# Nanobody variants against the endoribonuclease YoeB

The target is the endoribonuclease YoeB from Oribacterium sinus, and the binder is a 121-residue nanobody. Every structure and binding outcome here is a computational prediction, not a measurement.

Target sequence: MYELKFTKQASKDYKKALQSNLKDIFEKILDELEQNPYQPPTEKLLGYPIPTFSKRVNIKHRIVYNVDNENNVVKILSMWSHYETI

Starting nanobody: QVQLQESGGGLVQAGGSLRLSCAASGRIKRIYLMGWYRQAPGKERELVATIFSDGDIDYADSVRGRFTIARDNAKNTVYLQMNSLNPEDTAVYYCNALVEGEDDDLVDKYWGQGTQVTVSS

Here is the predicted structure of the unmutated complex.
């Protein structure tokens, strides 16, 4: 089991997610991350100092997170990323 | 650390009312949201109502017009006023919060232990 922690940006994104028609999908993905942040499908993002990944929510949105295996923490960096912006 | 404590559950006849409370305590810098989920036997947990730090409020369609969420900022407490209750509202109700503690810059998701609401016909 991993503990989820959120950046301030991710906390603001959480509101947008809950106010959308995608709220159930977001909540399900967060539950999956608590169980296993490495479970496919997920995309590893290059160029980060610690292992950082992206899980797709739909064609427009993704959840970006990194994993601290020493402390069993998943840090959610953003939850409302536009497909065209990173 | 932050703790959430629910109260106010119980048994009520259909058409009746109950008011749930949830108090957040501990080293709290900021609360981004507080809300209520519920889980009936054999069903998935569902979002019932959320109040955000800017005052926005959302309700599940199944409770809109019957339930009211409100927050007392001085007490870090959220209330759920449940009117016109029917047997389908029977569930364990969980308080939820997204809270920034005073000890770090990260925001955590907290849950209460749940309070039982039973609506008899």
């Amino acid at each position: 089991m991993y503990e989820l922690k959120f950046t301030k940006q991710a906390s603001k994104d959480y509101k947008k997610a809950l106010q959308s028609n995608l709220k159930d999908i977001f909540e399900k993905i967060l539950d999956e991350l608590e169980q296993n942040p490495y479970q496919p499908p997920t995309e590893k993002l290059l160029g980060y100092p610690i292992p950082t990944f992206s899980k797709r929510v739909n064609i427009k949105h993704r959840i970006v997170y990194n994993v601290d295996n020493e402390n069993n923490v998943v840090k959610i960096l953003s939850m409302w990323s536009h497909y065209e912006t990173i | 650390q932050v703790q959430l404590q629910e109260s106010g559950g119980g048994l009520v006849q259909a058409g009746g009312s109950l008011r749930l409370s949830c108090a957040a305590s501990g080293r709290i810098k900021r609360i981004y949201l507080m809300g209520w989920y519920r889980q009936a036997p054999g069903k998935e947990r569902e979002l019932v109502a959320t109040i955000f730090s800017d005052g926005d409020i959302d309700y599940a369609d199944s409770v809109r017009g019957r339930f009211t969420i409100a927050r007392d900022n001085a007490k870090n407490t959220v209330y759920l006023q449940m009117n016109s209750l029917n047997p389908e509202d029977t569930a364990v109700y969980y308080c939820n919060a997204l809270v920034e503690g005073e000890d770090d810059d990260l925001v955590d998701k907290y849950w209460g232990q749940g309070t039982q609401v039973t609506v008899s016909s």

Residues are numbered sequentially along each chain, not by an antibody scheme.

The starting design lays CDR3 along the target's N-terminal strand. Binder V107 makes a backbone hydrogen bond with target F6, L106 rests against target K5 and K75, and D108 forms a salt bridge with target K5 while sitting near the like-charged E3. Binder L98 touches target F6, S11 and Y14, and binder K109 reaches target Y14 and E27. CDR2 covers a target helix, with F52 against K15, L18 and Q19, and with D54 and D56 pairing with K15.

Each variant is compared with the parent, the best design up to that point.

## 1. Y32F/V107P

For the Y32F/V107P variant, predicted affinity stays about level with the parent. In CDR1, F32 lacks the tyrosine's contact with target S11. In CDR3, P107 gives up valine's packing against target F6 and S11 but keeps the backbone bond to F6, presumably through its carbonyl, since proline has no amide hydrogen. The parent is unchanged.

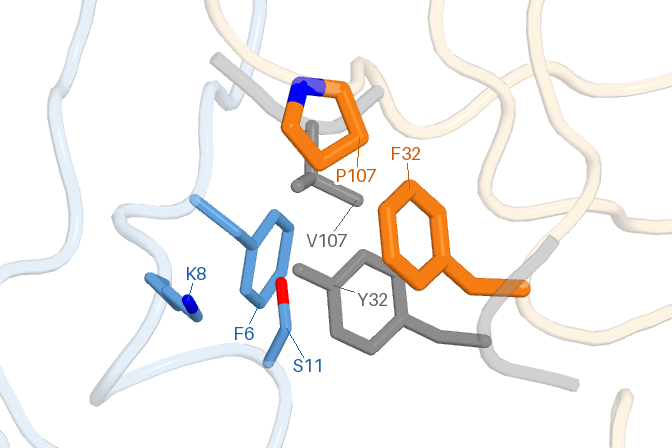
V107P and Y32F near target F6, K8 and S11, with old side chains in gray, new ones in orange and target residues in blue. Here and below, any dashes link polar atoms that lie close in one sampled model; a bond that most other predictions lack is treated as absent in the text.

## 2. F52W/D54Q

Introducing F52W/D54Q into CDR2 raises predicted affinity. W52 still covers target K15 and L18, though no longer Q19, while Q54 only grazes K15 where aspartate formed a salt bridge. Framework R45 gains a salt bridge with target E34. The broad indole may suit the leucine and the lysine's aliphatic stem, but neither mutation is tested alone. This variant becomes the parent.

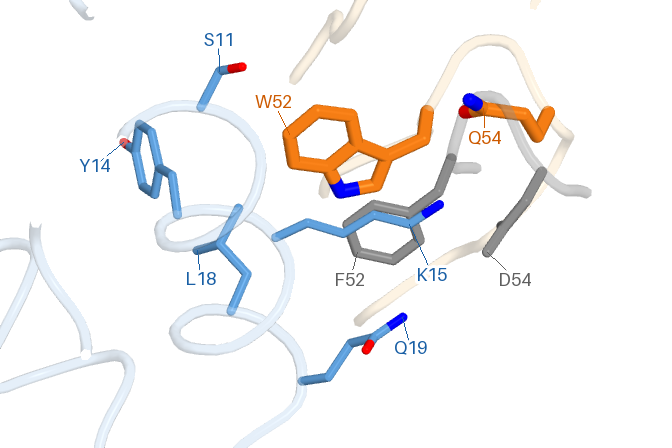
F52W and D54Q beside target Y14, K15, L18 and Q19.

## 3. W52N/Y59R

The W52N/Y59R change badly hurts predicted binding, and the complex can no longer be modelled reliably. In the parent's CDR2, W52 covers target K15 and L18, and the Y59 backbone bonds to target K23. Small, polar asparagine probably covers that patch poorly, and arginine may be unwelcome near a lysine. Neither is kept.

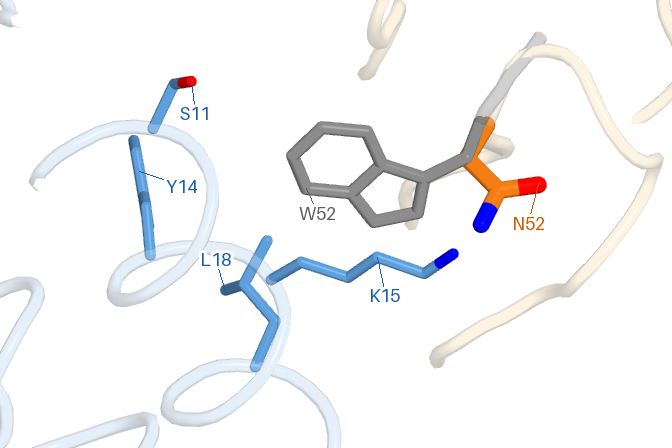
W52N with target S11, Y14, K15 and L18.

## 4. L106H

For the L106H variant, predicted affinity falls sharply. The CDR3 leucine lies against target T7 and K75, whereas histidine meets T7, K8 and S11 in a shifted pose. Framework Y37 and R45 lose their links to target E27 and D31. This single mutation apparently disturbs the seating of the whole binder, and L106 stays.

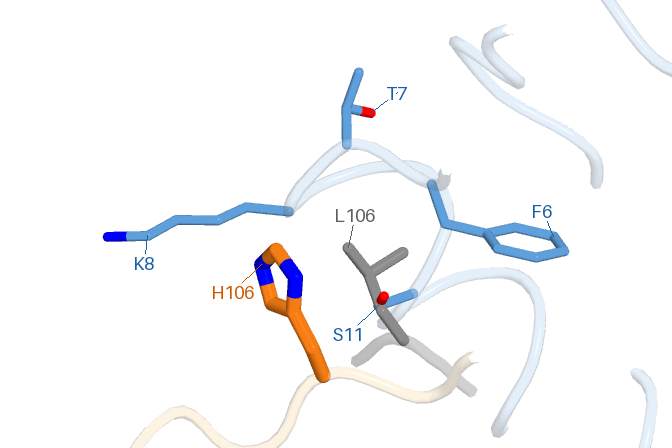
L106H near target F6, T7, K8 and S11, with the old binder laid onto the new pose.

## 5. D105N/K109D

Introducing D105N/K109D into CDR3 greatly lowers predicted affinity and leaves the binder's placement uncertain. In the parent, D105 makes a backbone bond with target K8. K109 bonds to target L4 and Y14 and forms salt bridges with E27 and E34. An aspartate facing those glutamates is a likely source of repulsion, although D105N may contribute. The parent stands.

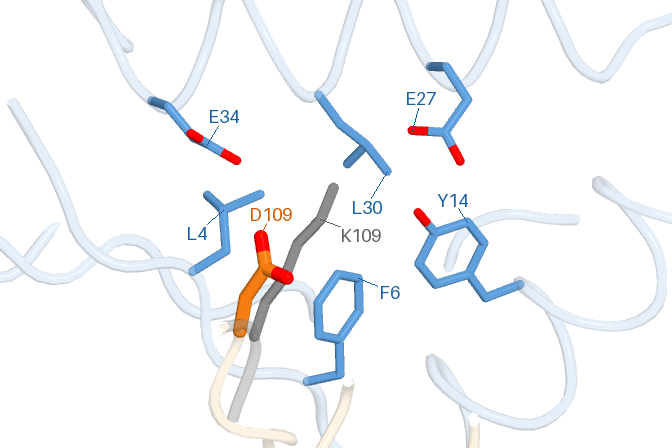
K109D among target L4, F6, Y14, E27 and E34, with the variant laid onto the earlier design's pose.

## 6. L33Y/Y59L

The L33Y/Y59L change is strongly unfavorable for predicted binding. In CDR1, Y33 settles against target L18, which leucine only brushed. L59 loses the backbone bond to target K23, and binder D105 loses its own to target K8. These contacts hardly explain so large a drop, and the variant is set aside.

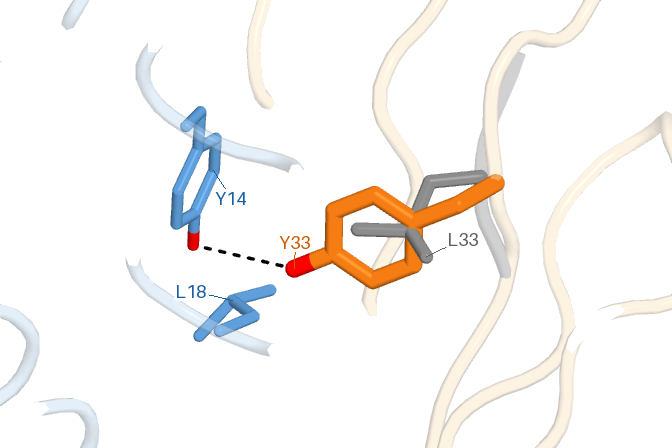
L33Y beside target Y14 and L18.

## 7. Y59F/E100Y

For the Y59F/E100Y variant, predicted affinity falls. F59 retains only a faint contact with target K23, and CDR3 position 100 has no consistent partner before or after. CDR1 gains contacts with target S11 and Y14, while binder D104 loses a backbone bond to target K8. The cause is unclear, and the parent remains.

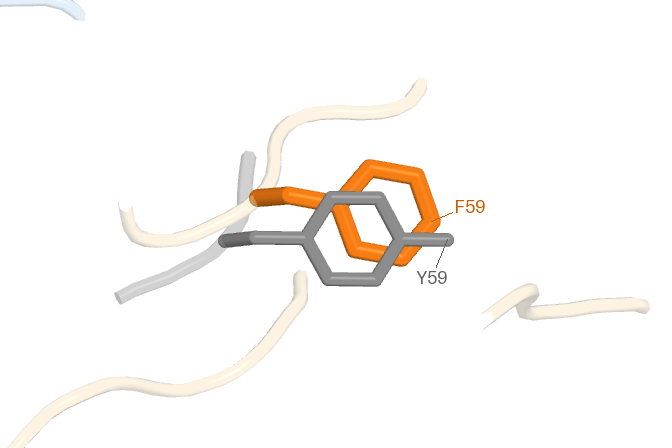
Y59F, with no target residue close enough to be drawn.

## 8. D58Y/D105Y

Introducing D58Y/D105Y lowers predicted affinity steeply, and no dependable pose emerges. In the parent, CDR2 D58 touches target Q19 and the CDR3 D105 backbone bonds to target K8. Replacing small acids with large rings could cause crowding or weaken attraction to this lysine-rich face. Both aspartates stay.

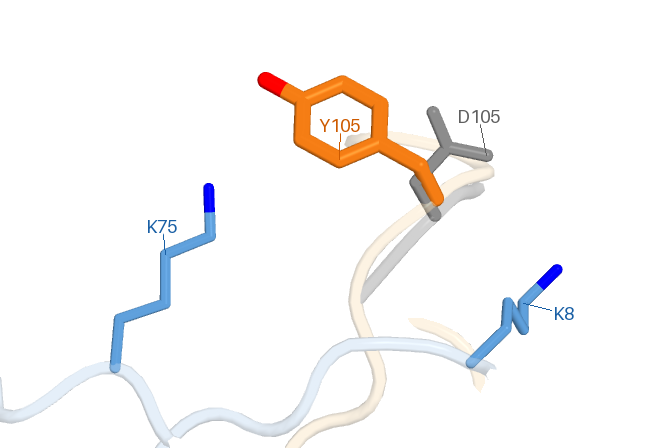
D105Y near target K8 and K75.

## 9. D108T

The D108T change helps predicted binding. This CDR3 residue trades its salt bridge with target K5 for a hydrogen bond, keeps touching K5, and now also lies against target E3. Threonine favors strand geometry and brings no negative charge near E3, either of which may explain the gain. Binder E100 also pairs with target K8, while the backbone bonds from Y59, D104 and D105 disappear. T108 joins the parent.

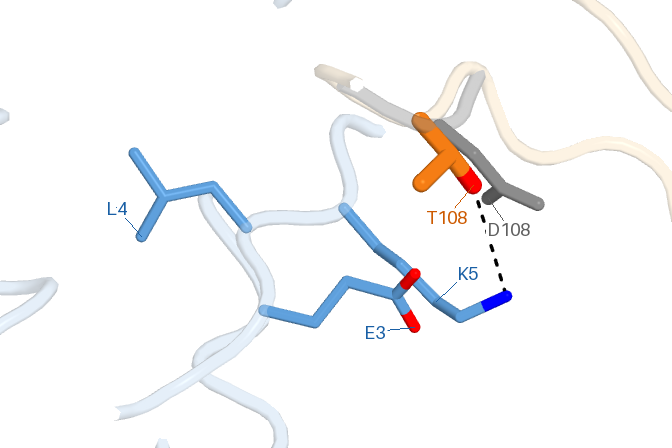
D108T alongside target E3, L4 and K5.

## 10. V107A/T108S

For the V107A/T108S variant, predicted affinity drops. A107 keeps the backbone bond to target F6 but no longer reaches K8 or S11. S108 hydrogen-bonds to target E3, losing threonine's packing and its bond to K5. Both mutations remove β-branching and surface area, which plausibly loosens the fit along the strand. Neither is carried forward.

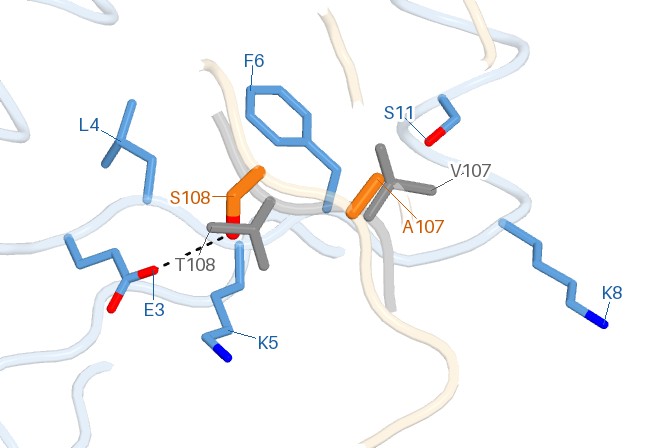
V107A and T108S along target E3 to F6, with K8 and S11.

## 11. L106E/V107W

Introducing L106E/V107W lowers predicted affinity. E106 forms salt bridges with target K5 and K75 but leaves T7, which W107 now touches along with K8 and S11. Binder Q54 and E100 lose their links to target K15 and K8. The new salt bridges do not make this a better design, and the parent holds.

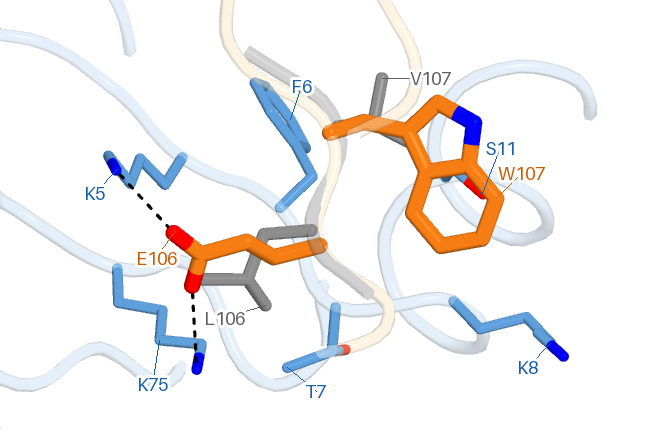
V107W and L106E near target K5, F6, T7, K8, S11 and K75.

## 12. L98V/K109P

The L98V/K109P change severely hurts predicted binding, with no trustworthy placement on the target. In the parent's CDR3, L98 rests against target Y14 and K109 makes a backbone bond with target L4. Proline could disrupt that strand pairing, and the shorter valine may fall short of Y14. Both are discarded.

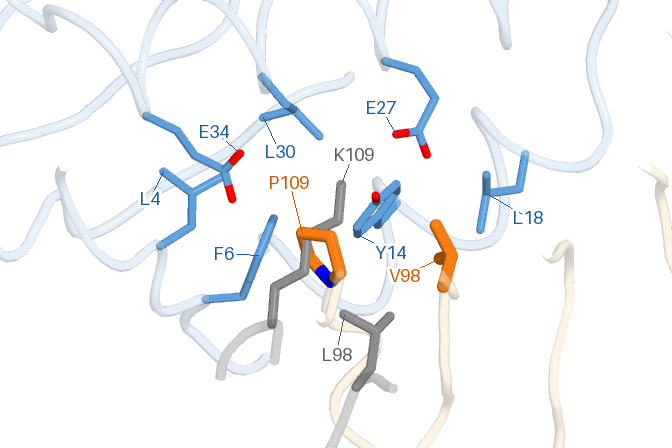
K109P and L98V near target L4, F6, Y14, L18 and E27.

## 13. W52R

For the W52R variant, predicted affinity declines. Arginine bonds to the backbone of target K15 and touches Q19, but gives up tryptophan's packing against K15 and L18. Neighboring binder Q54 and D56 lose their hydrogen bonds to target K15 and Q19. This patch seems to prefer a broad aromatic face to a flexible cation, so W52 stays.

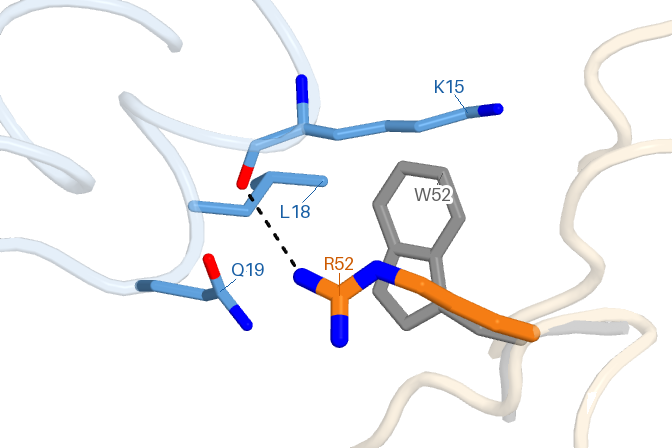
W52R beside target K15, L18 and Q19.

## 14. Y32H/L106Y

Introducing Y32H/L106Y leaves predicted affinity about the same. H32 loses what was only a marginal contact with target K8. Y106 preserves leucine's contacts with target K5, T7 and K75 and adds F6, while binder W52 loses touch with target L18. There appears to be room for a ring at 106, but the parent is retained.

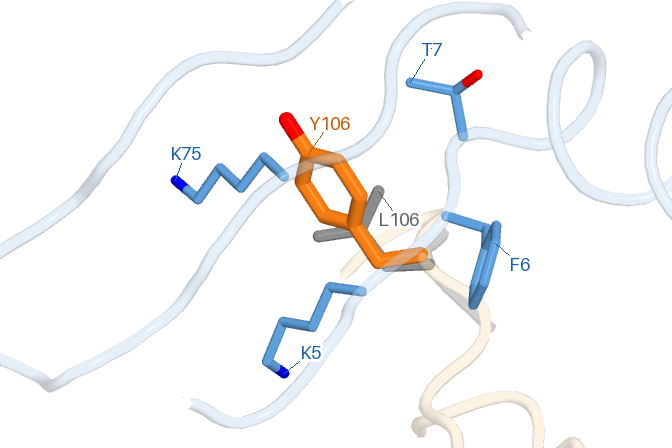
L106Y against target K5, F6, T7 and K75.

## 15. L98I/L106I

The L98I/L106I change hurts predicted binding heavily. I98 still meets target Y14, but I106 leaves target K5, T7 and K75 and merely skims F6, K8 and S11. The pose shifts, and CDR2 loses contacts with target K15 and Q19. The shift recalls L106H, which casts suspicion on position 106 without clearing I98. Both leucines remain.

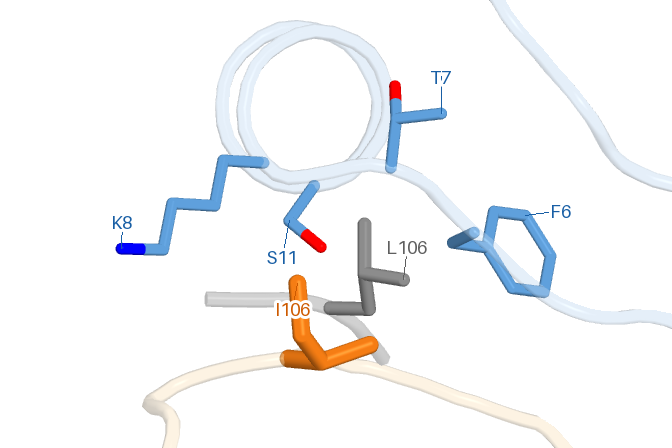
L106I near target F6, T7, K8 and S11, with the old binder laid onto the new pose.

## 16. Y32W/K109W

For the Y32W/K109W variant, predicted affinity falls a long way. W32 reaches target K8 and S11, while binder V107 loses those same contacts. W109 keeps the backbone bond to target L4 and touches F6, L30 and E34, but lacks lysine's polar links to Y14 and E27. The bulky rings may crowd CDR3 out of its best fit, and neither is kept.

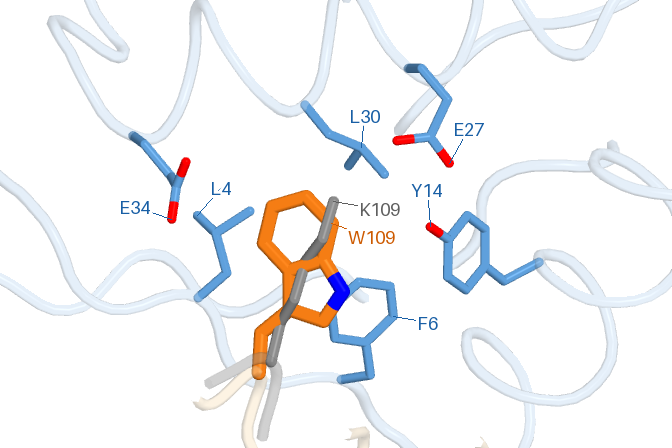
K109W among target L4, F6, Y14, E27, L30 and E34.

## 17. V107Y/K109L

Introducing V107Y/K109L raises predicted affinity. Y107 keeps valine's backbone bond to target F6 and its contacts with K8 and S11. L109 keeps the backbone bond and packing with target L4, shedding the links to Y14 and E27, so lysine's salt bridge is evidently dispensable here. Binder Y32 and L33 gain contacts with target S11 and Y14. A snugger nonpolar fit may be responsible, though the two effects cannot be separated. This variant becomes the parent.

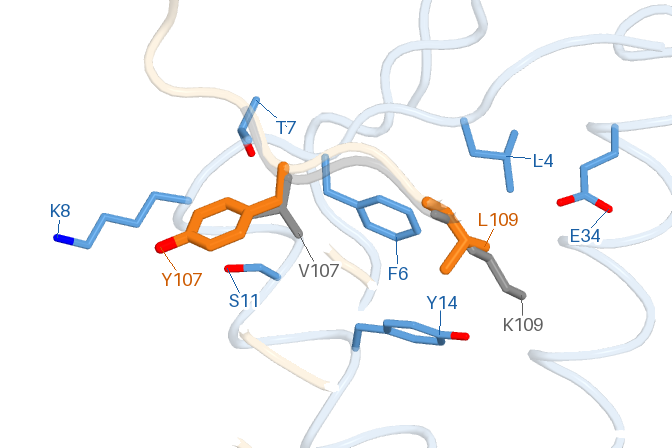
V107Y and K109L with target L4, F6, K8, S11 and Y14.

## 18. L106D

The L106D change is roughly neutral for predicted binding. Aspartate exchanges leucine's packing against target K5, T7 and K75 for a salt bridge with K75. Charge attraction may offset the lost surface, which suggests that this position need not be hydrophobic. The parent keeps L106.

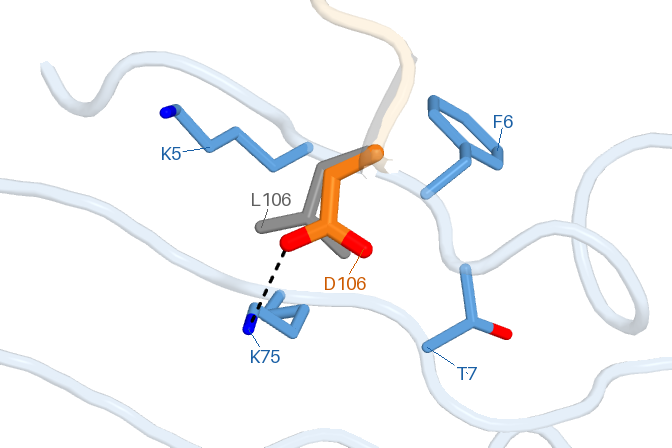
L106D near target K5, F6, T7 and K75.

## 19. V99I/Y107F

For the V99I/Y107F variant, predicted affinity stays about level. CDR3 position 99 has no lasting target contact with either side chain. F107 reproduces tyrosine's contacts with target F6, K8 and S11, suggesting that the hydroxyl adds little. The parent is unchanged.

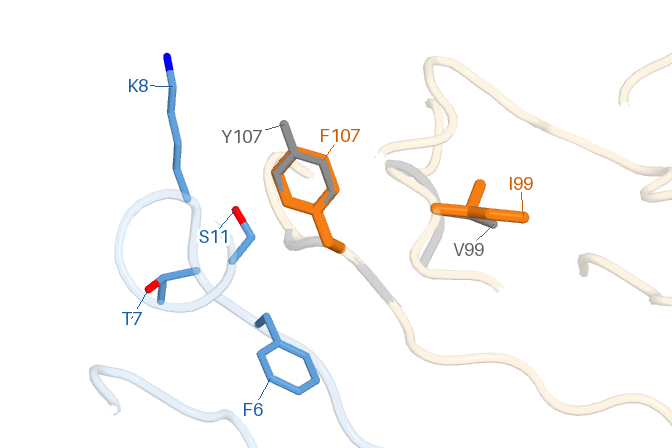
Y107F and V99I with target F6, T7, K8 and S11.

## The best design and what the target favors

The best design is variant 17, carrying F52W/D54Q/V107Y/T108/K109L, where T108 comes from D108T. It is predicted to bind far better than the start, and its interface is modelled with confidence.

Final nanobody: QVQLQESGGGLVQAGGSLRLSCAASGRIKRIYLMGWYRQAPGKERELVATIWSQGDIDYADSVRGRFTIARDNAKNTVYLQMNSLNPEDTAVYYCNALVEGEDDDLYTLYWGQGTQVTVSS

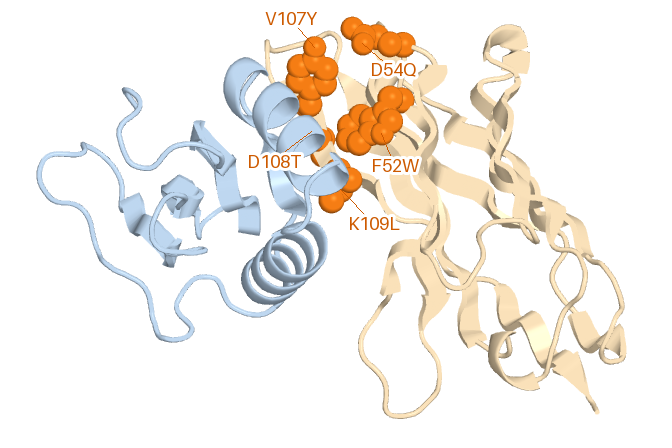
The final complex, with the target in pale blue, the binder in pale orange and side chains that differ from the start as orange spheres.

The predictions favor a CDR3 that pairs with the target's N-terminal strand, through backbone bonds from binder 107 to target F6 and from binder 109 to target L4. Position 107 accommodates tyrosine or phenylalanine against target K8 and S11. Threonine is preferred to aspartate at 108, between target E3 and K5. Leucine suits 109, whereas aspartate, proline and tryptophan there all belong to much weaker predicted binders, each alongside another mutation. At 106, leucine, aspartate and tyrosine are tolerated near target K75, while the histidine and isoleucine variants shift the pose.

On the helical side, the models favor a large aromatic at binder 52 over target K15 and L18, flanked by polar Q54, D56 and D58 reaching target K15 and Q19. Binder L33 and L98 meet target Y14, and framework Y37, E44, R45 and W111 supply polar partners for target E27, K28, D31 and E34.

The predictions argue against arginine at 52 and against shrinking 107 and 108 together. They also suggest caution at Y59, L98 and D105, which are changed only in double mutants with lower predicted affinity. Extra bulk or salt bridges bring no reliable gain, and designs fare best in the models when both the strand pairing and the aromatic cover on the helix are preserved.